Designing a minibinder against a DUF302 domain-containing protein

The surface this binder covers is formed by two helices and their adjoining loops on a DUF302 domain-containing protein from Candidatus Thioglobus. It is largely polar, with charged and amide side chains and a tryptophan at the end of the chain. All structures and effects on binding described here come from computation, and none has been measured.

Target sequence: MKTNITAKLLLLITGIYFSNTTWANTVISTSVDNTYEDIRSNLIDGIEQRALNISKIYHASDMLNRTKDSISNAKEIYHQAEIIEFCSASISHQLVLANHLNISACPFKIALYTLSNNSKQTHLVYTKLKPLDQQSEAPTIKANKLIQSLIENVTW

Starting binder, 93 residues: DVEDIMRQIINNARRILQGQNEEQLLQQILQQLEQAEQQVAQQPQQNQELLRQLFRMRFNVRSLIRRPRRGARRQEEIKKIMEKMVEVLEAFL

Computed backbone of the complex, before any changes:
Amino acid sequence: MKTNITAKLLLLITGIYFSNTTWANTVISTSVDNTYEDIRSNLIDGIEQRALNISKIYHASDMLNRTKDSISNAKEIYHQAEIIEFCSASISHQLVLANHLNISACPFKIALYTLSNNSKQTHLVYTKLKPLDQQSEAPTIKANKLIQSLIENVTW
Amino acid sequence: DVEDIMRQIINNARRILQGQNEEQLLQQILQQLEQAEQQVAQQPQQNQELLRQLFRMRFNVRSLIRRPRRGARRQEEIKKIMEKMVEVLEAFL
């Protein structure tokens, strides 16, 4: 009887863990039932409230849709899609002080998009940074936590 | 002192859930969140999780004020945010 309860608990924990993380180990995706414009505006506000600098907004769907007819078998995937690139001076200095190769992690990026076949949800996506070495662990964790907190603000 | 501000926020959030003076109370909650956040940030041993949650609350309350949803969706969002804020603040008290 006790083993049946323990087995059910282990299956529940294992199932949740497996479903949430199996093939998205480096790419973190969240969706929210809100309009693209409201999420975009709130995300930009959140970056600016932290005194972070937006270095570029790449208009990904404009480029993809504009070039679609020149590419064999291309389809319109995104109705709207942008990549917001931003920096934190404090974290960037800590990263390159730890290892000069960490310049490859800058700027930080959050992509946001809606799908052409279902635009009711706005999606936010980023690639989780991996530390290059032991000295990079702390500033890399800070970078990932910063990106996560920005997304969590607009999906609360 | 921070705890007093947090209790005031909880009280005002509950008044909104009861249908009282929504617009005025949202503005008051926003000011109280800013004050609580500042006081926690100035403490020698900062409670980092409380600071994180206060920032999320302030951001979402500001969004309710600046970018209101329409009709029933607005009321649903206000209810969700007020209930979540009370739940989280009570966990720190």
């Amino acid at each position: 009887m006790k083993t049946n309860i323990t087995a059910k608990l282990l299956l529940l924990i294992t199932g949740i863990y497996f479903s949430n993380t199996t093939w998205a180990n480096t790419v973190i995706s969240t969706s929210v039932d809100n309009t693209y414009e409201d999420i975009r505006s709130n995300l930009i506000d959140g970056i600016e409230q932290r005194a972070l600098n937006i270095s570029k907004i790449y208009h990904a769907s404009d480029m993809l849709n504009r070039t679609k007819d020149s590419i064999s078998n291309a389809k319109e995937i995104y109705h709207q899609a942008e990549i917001i690139e931003f920096c934190s001076a404090s974290i960037s200095h800590q990263l390159v002080l730890a290892n000069h190769l960490n310049i490859s992690a800058c700027p930080f990026k959050i992509a946001l998009y809606t799908l052409s076949n279902n635009s009711k949800q706005t999606h936010l996506v980023y690639t989780k940074l991996k530390p290059l070495d032991q000295q990079s662990e702390a500033p890399t964790i800070k970078a990932n936590k910063l990106i996560q907190s920005l997304i969590e603000n607009v999906t609360w | 002192d921070v705890e007093d501000i947090m209790r005031q926020i909880i009280n005002n959030a509950r008044r909104i859930l009861q249908g009282q003076n929504e617009e005025q109370l949202l503005q008051q909650i926003l000011q109280q969140l800013e004050q609580a956040e500042q006081q926690v940030a100035q403490q020698p041993q900062q409670n980092q999780e409380l600071l994180r949650q206060l920032f999320r609350m302030r951001f979402n309350v500001r969004s309710l004020i600046r970018r209101p949803r329409r009709g029933a969706r607005r009321q649903e969002e206000i209810k969700k945010i007020m209930e979540k804020m009370v739940e989280v603040l009570e966990a720190f008290l």

The binder meets the target through its third helix, the following loop and part of its fourth helix. Each variant makes one substitution in the incumbent, the best design so far, and is compared with it.

Problem: Is R to N at position 56 predicted to strengthen or weaken binding?

Solution: It is predicted to strengthen it greatly, and this variant becomes the incumbent. In the binder's third helix, R56 rests against target E152 and W156 and hydrogen bonds to the E152 backbone. N56 keeps that packing and hydrogen bonds to both E152 and N153, although binder R67 leaves target S41. A short amide probably fits this close approach better than a long, flexible arginine.

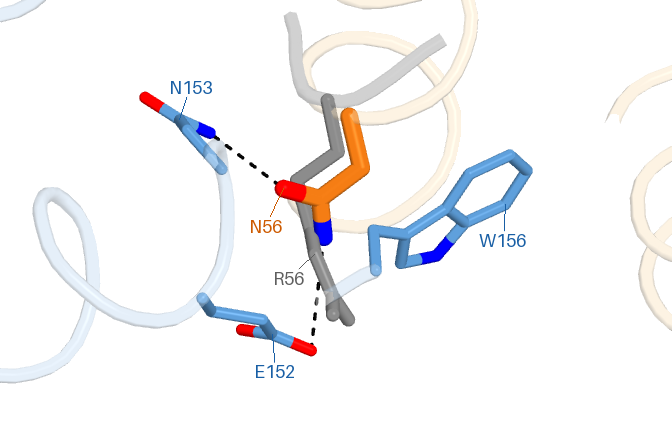
R to N at position 56, with the old side chain in gray, the new one in orange and target E152, N153 and W156 in blue. Dashes in these pictures mark polar contacts in a single prediction; the text goes by what most predictions agree on, which may be fewer bonds.

Problem: Is Q to P at position 46 a predicted upgrade?

Solution: No, more of a sidegrade, so the incumbent stays. Neither side chain makes lasting contact with the target from this binder loop, which seems to tolerate proline's rigidity.

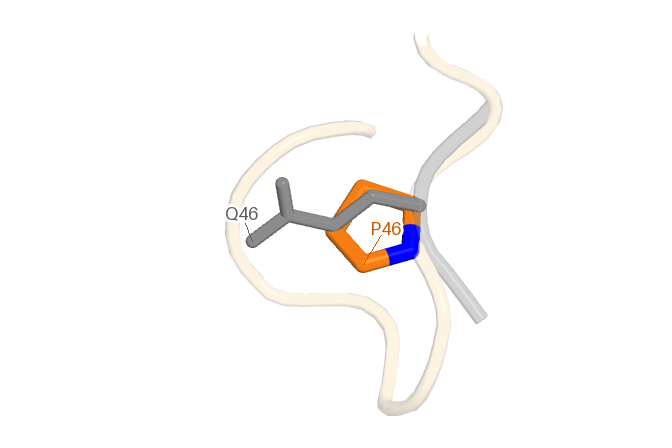
Q to P at position 46, with no target residue near enough to draw.

Problem: Is the interaction likely to be reinforced by S to Q at position 63?

Solution: Yes, it is predicted to be greatly reinforced, and the substitution is carried forward. In the incumbent's third helix, S63 only grazes target N42. Q63 hydrogen bonds to target N42, D45 and Q49, and binder R67 settles back against target S41. Glutamine's longer reach, with an amide that both donates and accepts hydrogen bonds, plausibly suits this polar helix face.

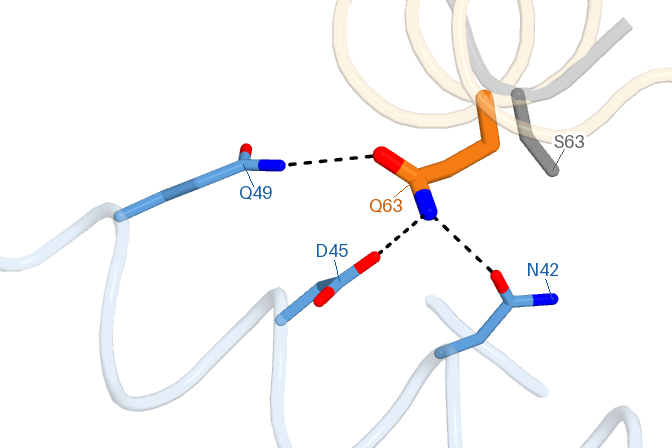
S to Q at position 63, with target N42, D45 and Q49.

Problem: Is the predicted effect of F to D at position 59 on affinity enhancing, neutral or detrimental?

Solution: Strongly detrimental, and the variant is dropped. From the third helix, binder F59 bridges both target helices, lying against N42, G46, Q49, N153 and V154. D59 hydrogen bonds to Q49 and N153 but packs only against N153. Binder Q63 also loses its bonds to target N42 and Q49, and binder F55 leaves target N153. The new polar contacts, including one from binder R73 to target T35, apparently cannot replace the ring's broad coverage.

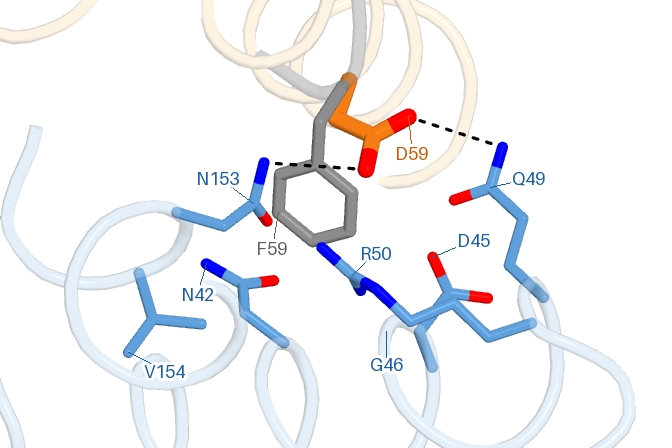
F to D at position 59, with target N42, D45, G46, Q49, R50, N153 and V154.

Problem: Does R to L at position 66 reduce the binder's hold on the target?

Solution: No, the modelled hold is about the same, and the incumbent stays. In the third helix, binder R66 only brushes target D45 and Q49, and L66 brushes Q49 alone. There seems to be little here to lose.

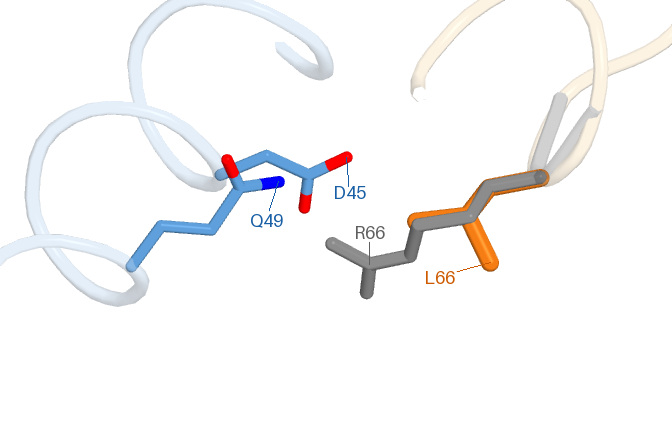
R to L at position 66, with target D45 and Q49.

Problem: Can I order R to E at position 67 without worrying about losing binding?

Solution: No, binding is predicted to drop, so R67 is kept. This binder loop residue leans on target S41 and forms a salt bridge with target D45. E67 has no lasting contact, probably because it brings a negative charge to an acidic patch. Binder R66 takes over the pairing with D45, but that does not appear to make up the loss.

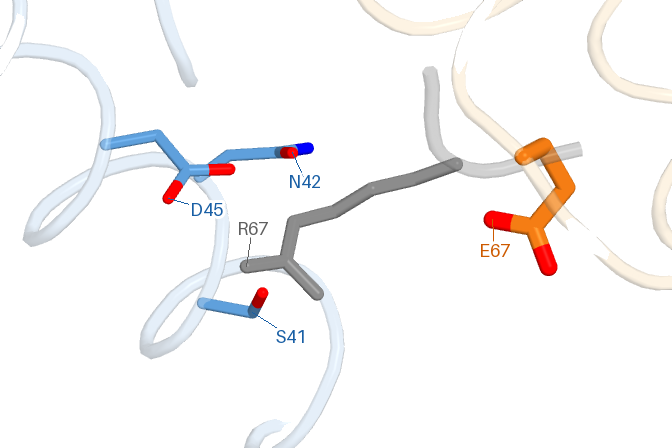
R to E at position 67, with target S41, N42 and D45.

Problem: Is R to H at position 66 predicted to strengthen or weaken binding?

Solution: Neither; predicted binding stays about the same, and the incumbent stands. H66 gives up arginine's faint contacts with target D45 and Q49. Nearby, binder R67 gains packing against target D45, while binder R62 loses its hydrogen bond to target Q49. As with leucine, position 66 looks peripheral.

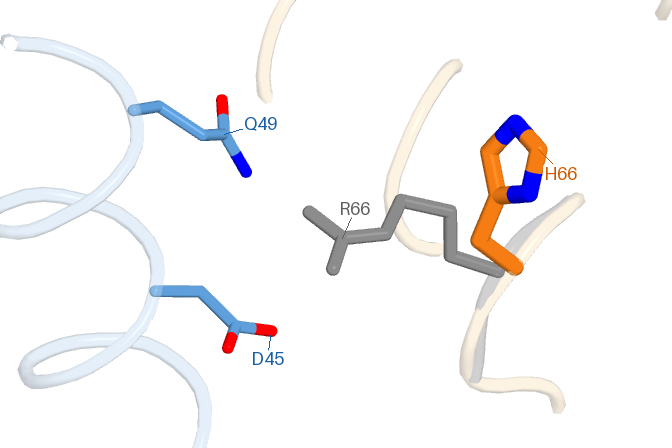
R to H at position 66, with target D45 and Q49.

Problem: Is K to L at position 84 a predicted upgrade?

Solution: No, a large downgrade, and it is discarded. In the fourth helix, binder K84 lies against target W156, as a lysine's long carbon chain often does with an aromatic ring. The variant yields no reliable model of the complex, so its contacts are unknown and cannot explain the result.

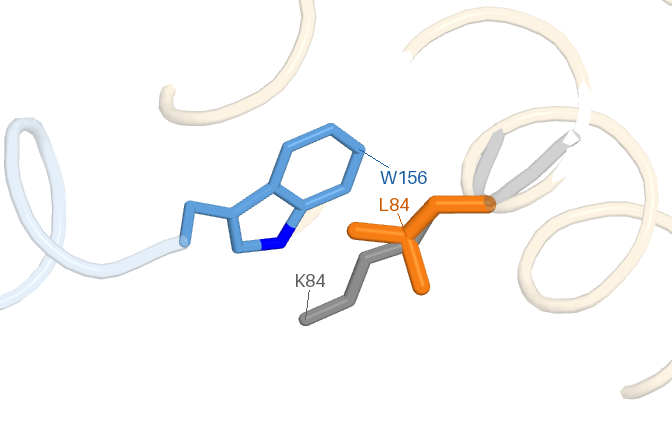
K to L at position 84, with the variant laid onto the earlier design's pose beside target W156.

Problem: Is the interaction likely to be reinforced by M to I at position 85?

Solution: No, it is predicted to be left much as it is, so M85 stays. This fourth-helix methionine skims target W156, whereas I85 packs against it. The closer hydrophobic contact brings no clear computed benefit.

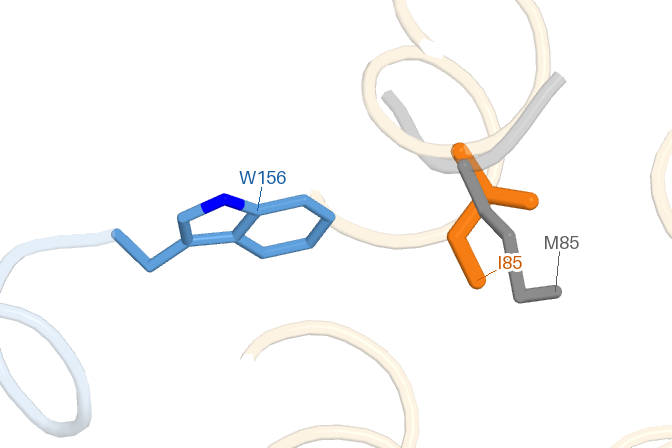
M to I at position 85, with target W156.

Problem: Is the predicted effect of K to I at position 84 on affinity enhancing, neutral or detrimental?

Solution: Strongly detrimental, and the incumbent is unchanged. Replacing the binder lysine that rests on target W156 again leaves the placement of the binder uncertain. Leucine and isoleucine are both shorter, branched and uncharged, so lysine's reach or charge may matter, but this is a guess.

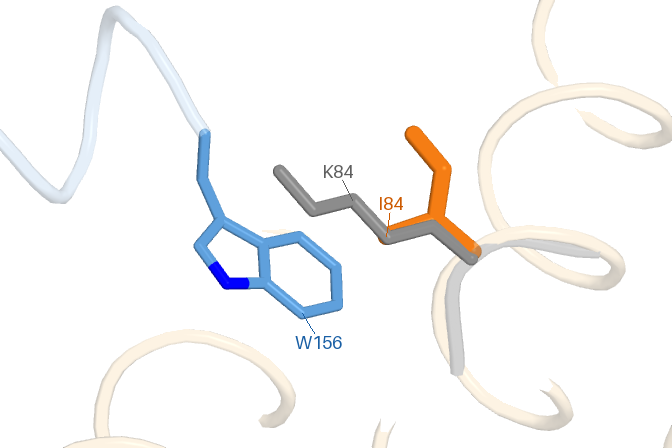
K to I at position 84, with the variant laid onto the earlier design's pose beside target W156.

Problem: Does F to H at position 59 reduce the binder's hold on the target?

Solution: Yes, the modelled hold is greatly reduced, and F59 stays. H59 hydrogen bonds to target N42 and Q49 and packs against N42 and N153, but lacks phenylalanine's packing against G46, Q49 and V154. Binder R62 loses its bond to target Q49, and binder Q63 its bonds to N42 and Q49. The smaller, polar ring may both cover less surface and compete for its neighbors' partners.

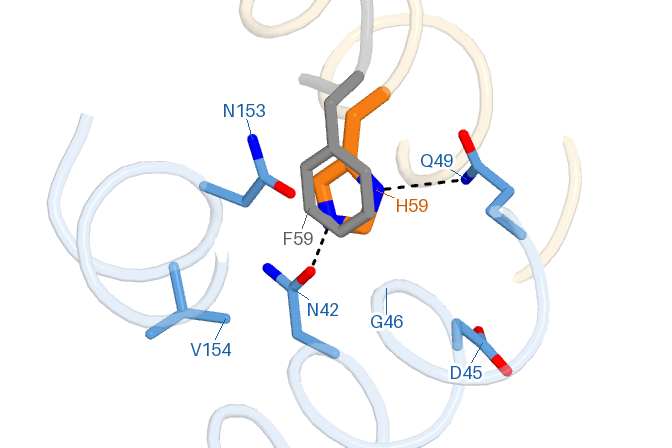
F to H at position 59, with target N42, D45, G46, Q49, N153 and V154.

Problem: Can I order F to D at position 55 without worrying about losing binding?

Solution: Going by the prediction, yes: binding should improve, and this variant becomes the incumbent. In the third helix, binder F55 rests against target R50 and N153. D55 instead forms a salt bridge with R50 and a hydrogen bond with N153, and binder N56 gains a bond to the N153 backbone. The substitution that is so costly at position 59 probably helps here because the carboxylate finds a positive partner.

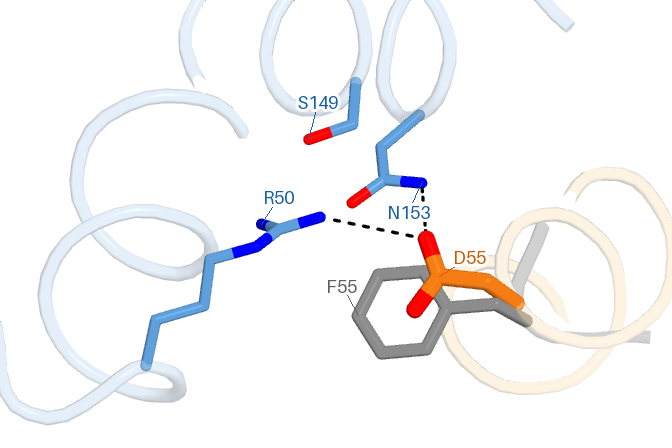
F to D at position 55, with target R50, S149 and N153.

Problem: Is Q to E at position 48 predicted to strengthen or weaken binding?

Solution: Neither; predicted binding hardly moves, and the incumbent stays. In the third helix, binder Q48 has no lasting target contact, and E48 only grazes target K145. The charges are opposite, but the encounter seems too glancing to matter.

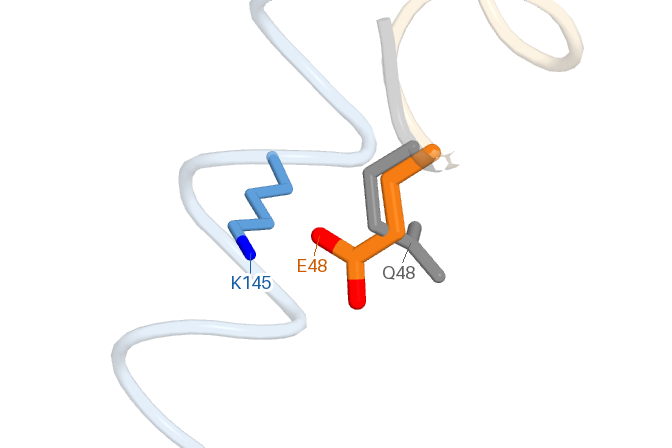
Q to E at position 48, with target K145.

Problem: Is N to Q at position 60 a predicted upgrade?

Solution: No, a sidegrade, so N60 is kept. Either amide in this third-helix position hydrogen bonds to the backbone of target N153 and lies against target W156. Binder Q63 gains some packing against target N42, with no clear effect.

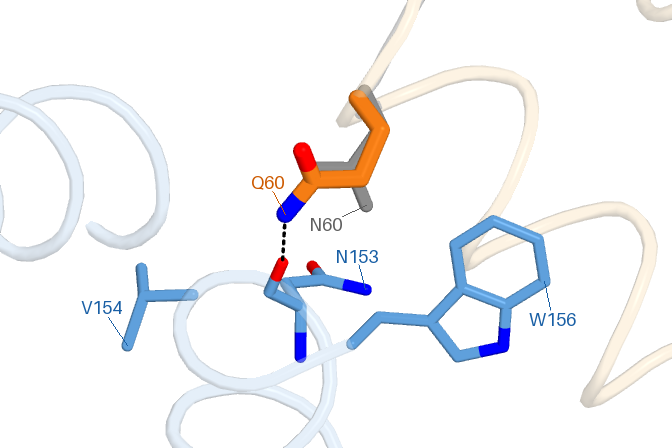
N to Q at position 60, with target N153, V154 and W156.

Problem: Is the interaction likely to be reinforced by E to Q at position 23?

Solution: No, it is expected to be left as it is, and the incumbent stays. Position 23 sits in the binder's second helix, where neither side chain engages the target.

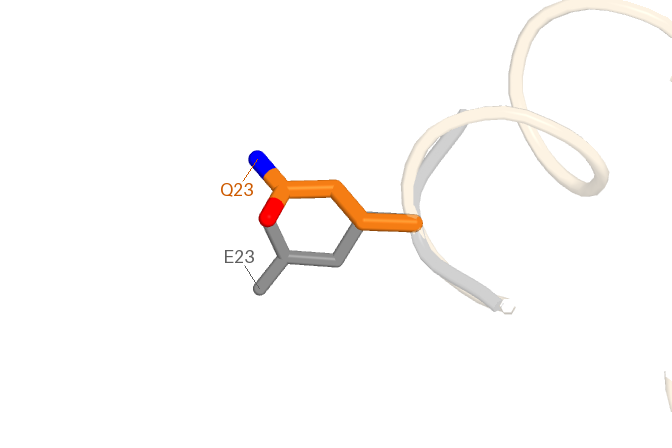
E to Q at position 23, with the old binder laid onto the new pose and no target residue near enough to draw.

Problem: Is the predicted effect of D to W at position 55 on affinity enhancing, neutral or detrimental?

Solution: Detrimental, so D55 stays. Binder W55 still hydrogen bonds to target N153, but merely packs against target R50 where aspartate forms a salt bridge. Binder N56 also loses its bond to the N153 backbone. With phenylalanine and tryptophan both trailing aspartate, this site appears to prefer charge pairing to aromatic bulk.

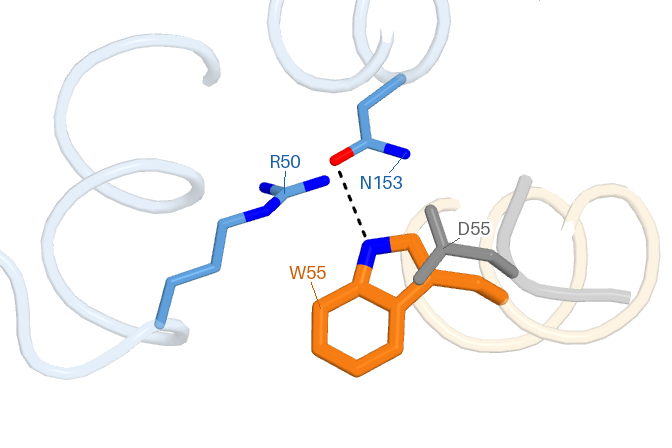
D to W at position 55, with target R50 and N153.

Problem: Does Q to R at position 38 reduce the binder's hold on the target?

Solution: No, the modelled hold is essentially unaffected, and the incumbent stands. Neither glutamine nor arginine makes lasting target contact from this spot in the binder's second helix.

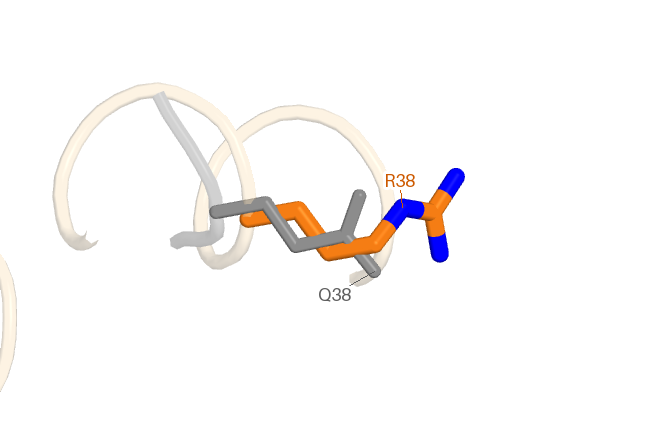
Q to R at position 38, with no target residue near enough to draw.

Problem: Can I order F to L at position 59 without worrying about losing binding?

Solution: No, binding is predicted to drop sharply, and F59 is kept. Of the target residues that phenylalanine covers, L59 packs only against N153. Binder D55 loses its bond to target N153, and binder Q63 trades its side-chain bonds with target N42 and Q49 for packing and a backbone bond at N42. Hydrophobicity alone seems insufficient. Since aspartate, histidine and leucine all lose coverage and disturb Q63, the broad, nonpolar ring probably both fills this site and supports the surrounding hydrogen bonds.

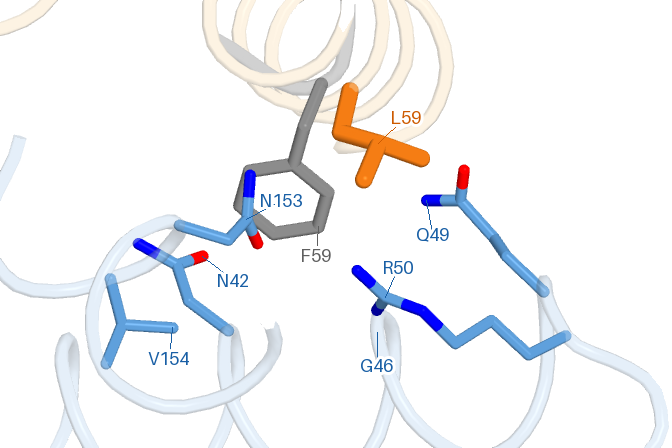
F to L at position 59, with target N42, G46, Q49, R50, N153 and V154.

The best design overall carries R to N at position 56, S to Q at position 63 and F to D at position 55. It is predicted to bind far better than the starting binder, and its interface is modelled with confidence.

Final binder: DVEDIMRQIINNARRILQGQNEEQLLQQILQQLEQAEQQVAQQPQQNQELLRQLDNMRFNVRQLIRRPRRGARRQEEIKKIMEKMVEVLEAFL

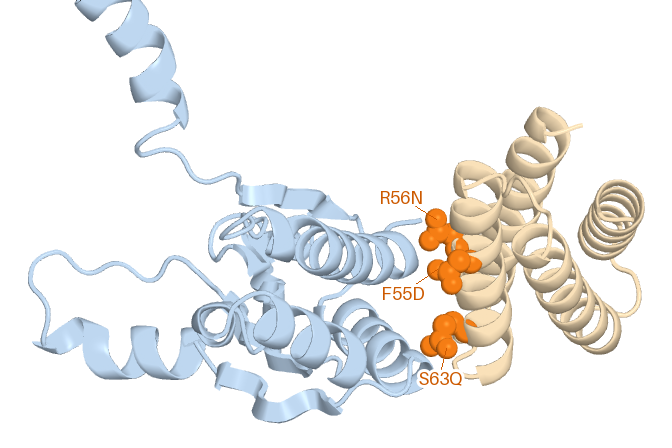
The final complex, with the target in pale blue, the binder in pale orange and the side chains that differ from the start as orange spheres.

For this target, the predictions favor a phenylalanine at binder position 59, spanning the two target helices, surrounded by well-matched polar side chains. These are an aspartate at 55 for target R50, a short amide at 56 for target E152 and N153, a glutamine at 63 for target N42, D45 and Q49, and an arginine at 67 for target D45. Either amide serves at 60. Beside target W156, lysine is favored at binder position 84, though the reason is uncertain. Binder M57 and I81 also rest on W156, and binder R52 and R69 pair with target E152 and D38, but no variant tests those positions.

The predictions argue against smaller or polar replacements at binder position 59, aromatic bulk at 55, a negative charge at 67 and branched hydrophobic residues at 84. The substitutions tried at binder positions 23, 38, 46, 48, 66 and 85, which start with little or no target contact, make little computed difference.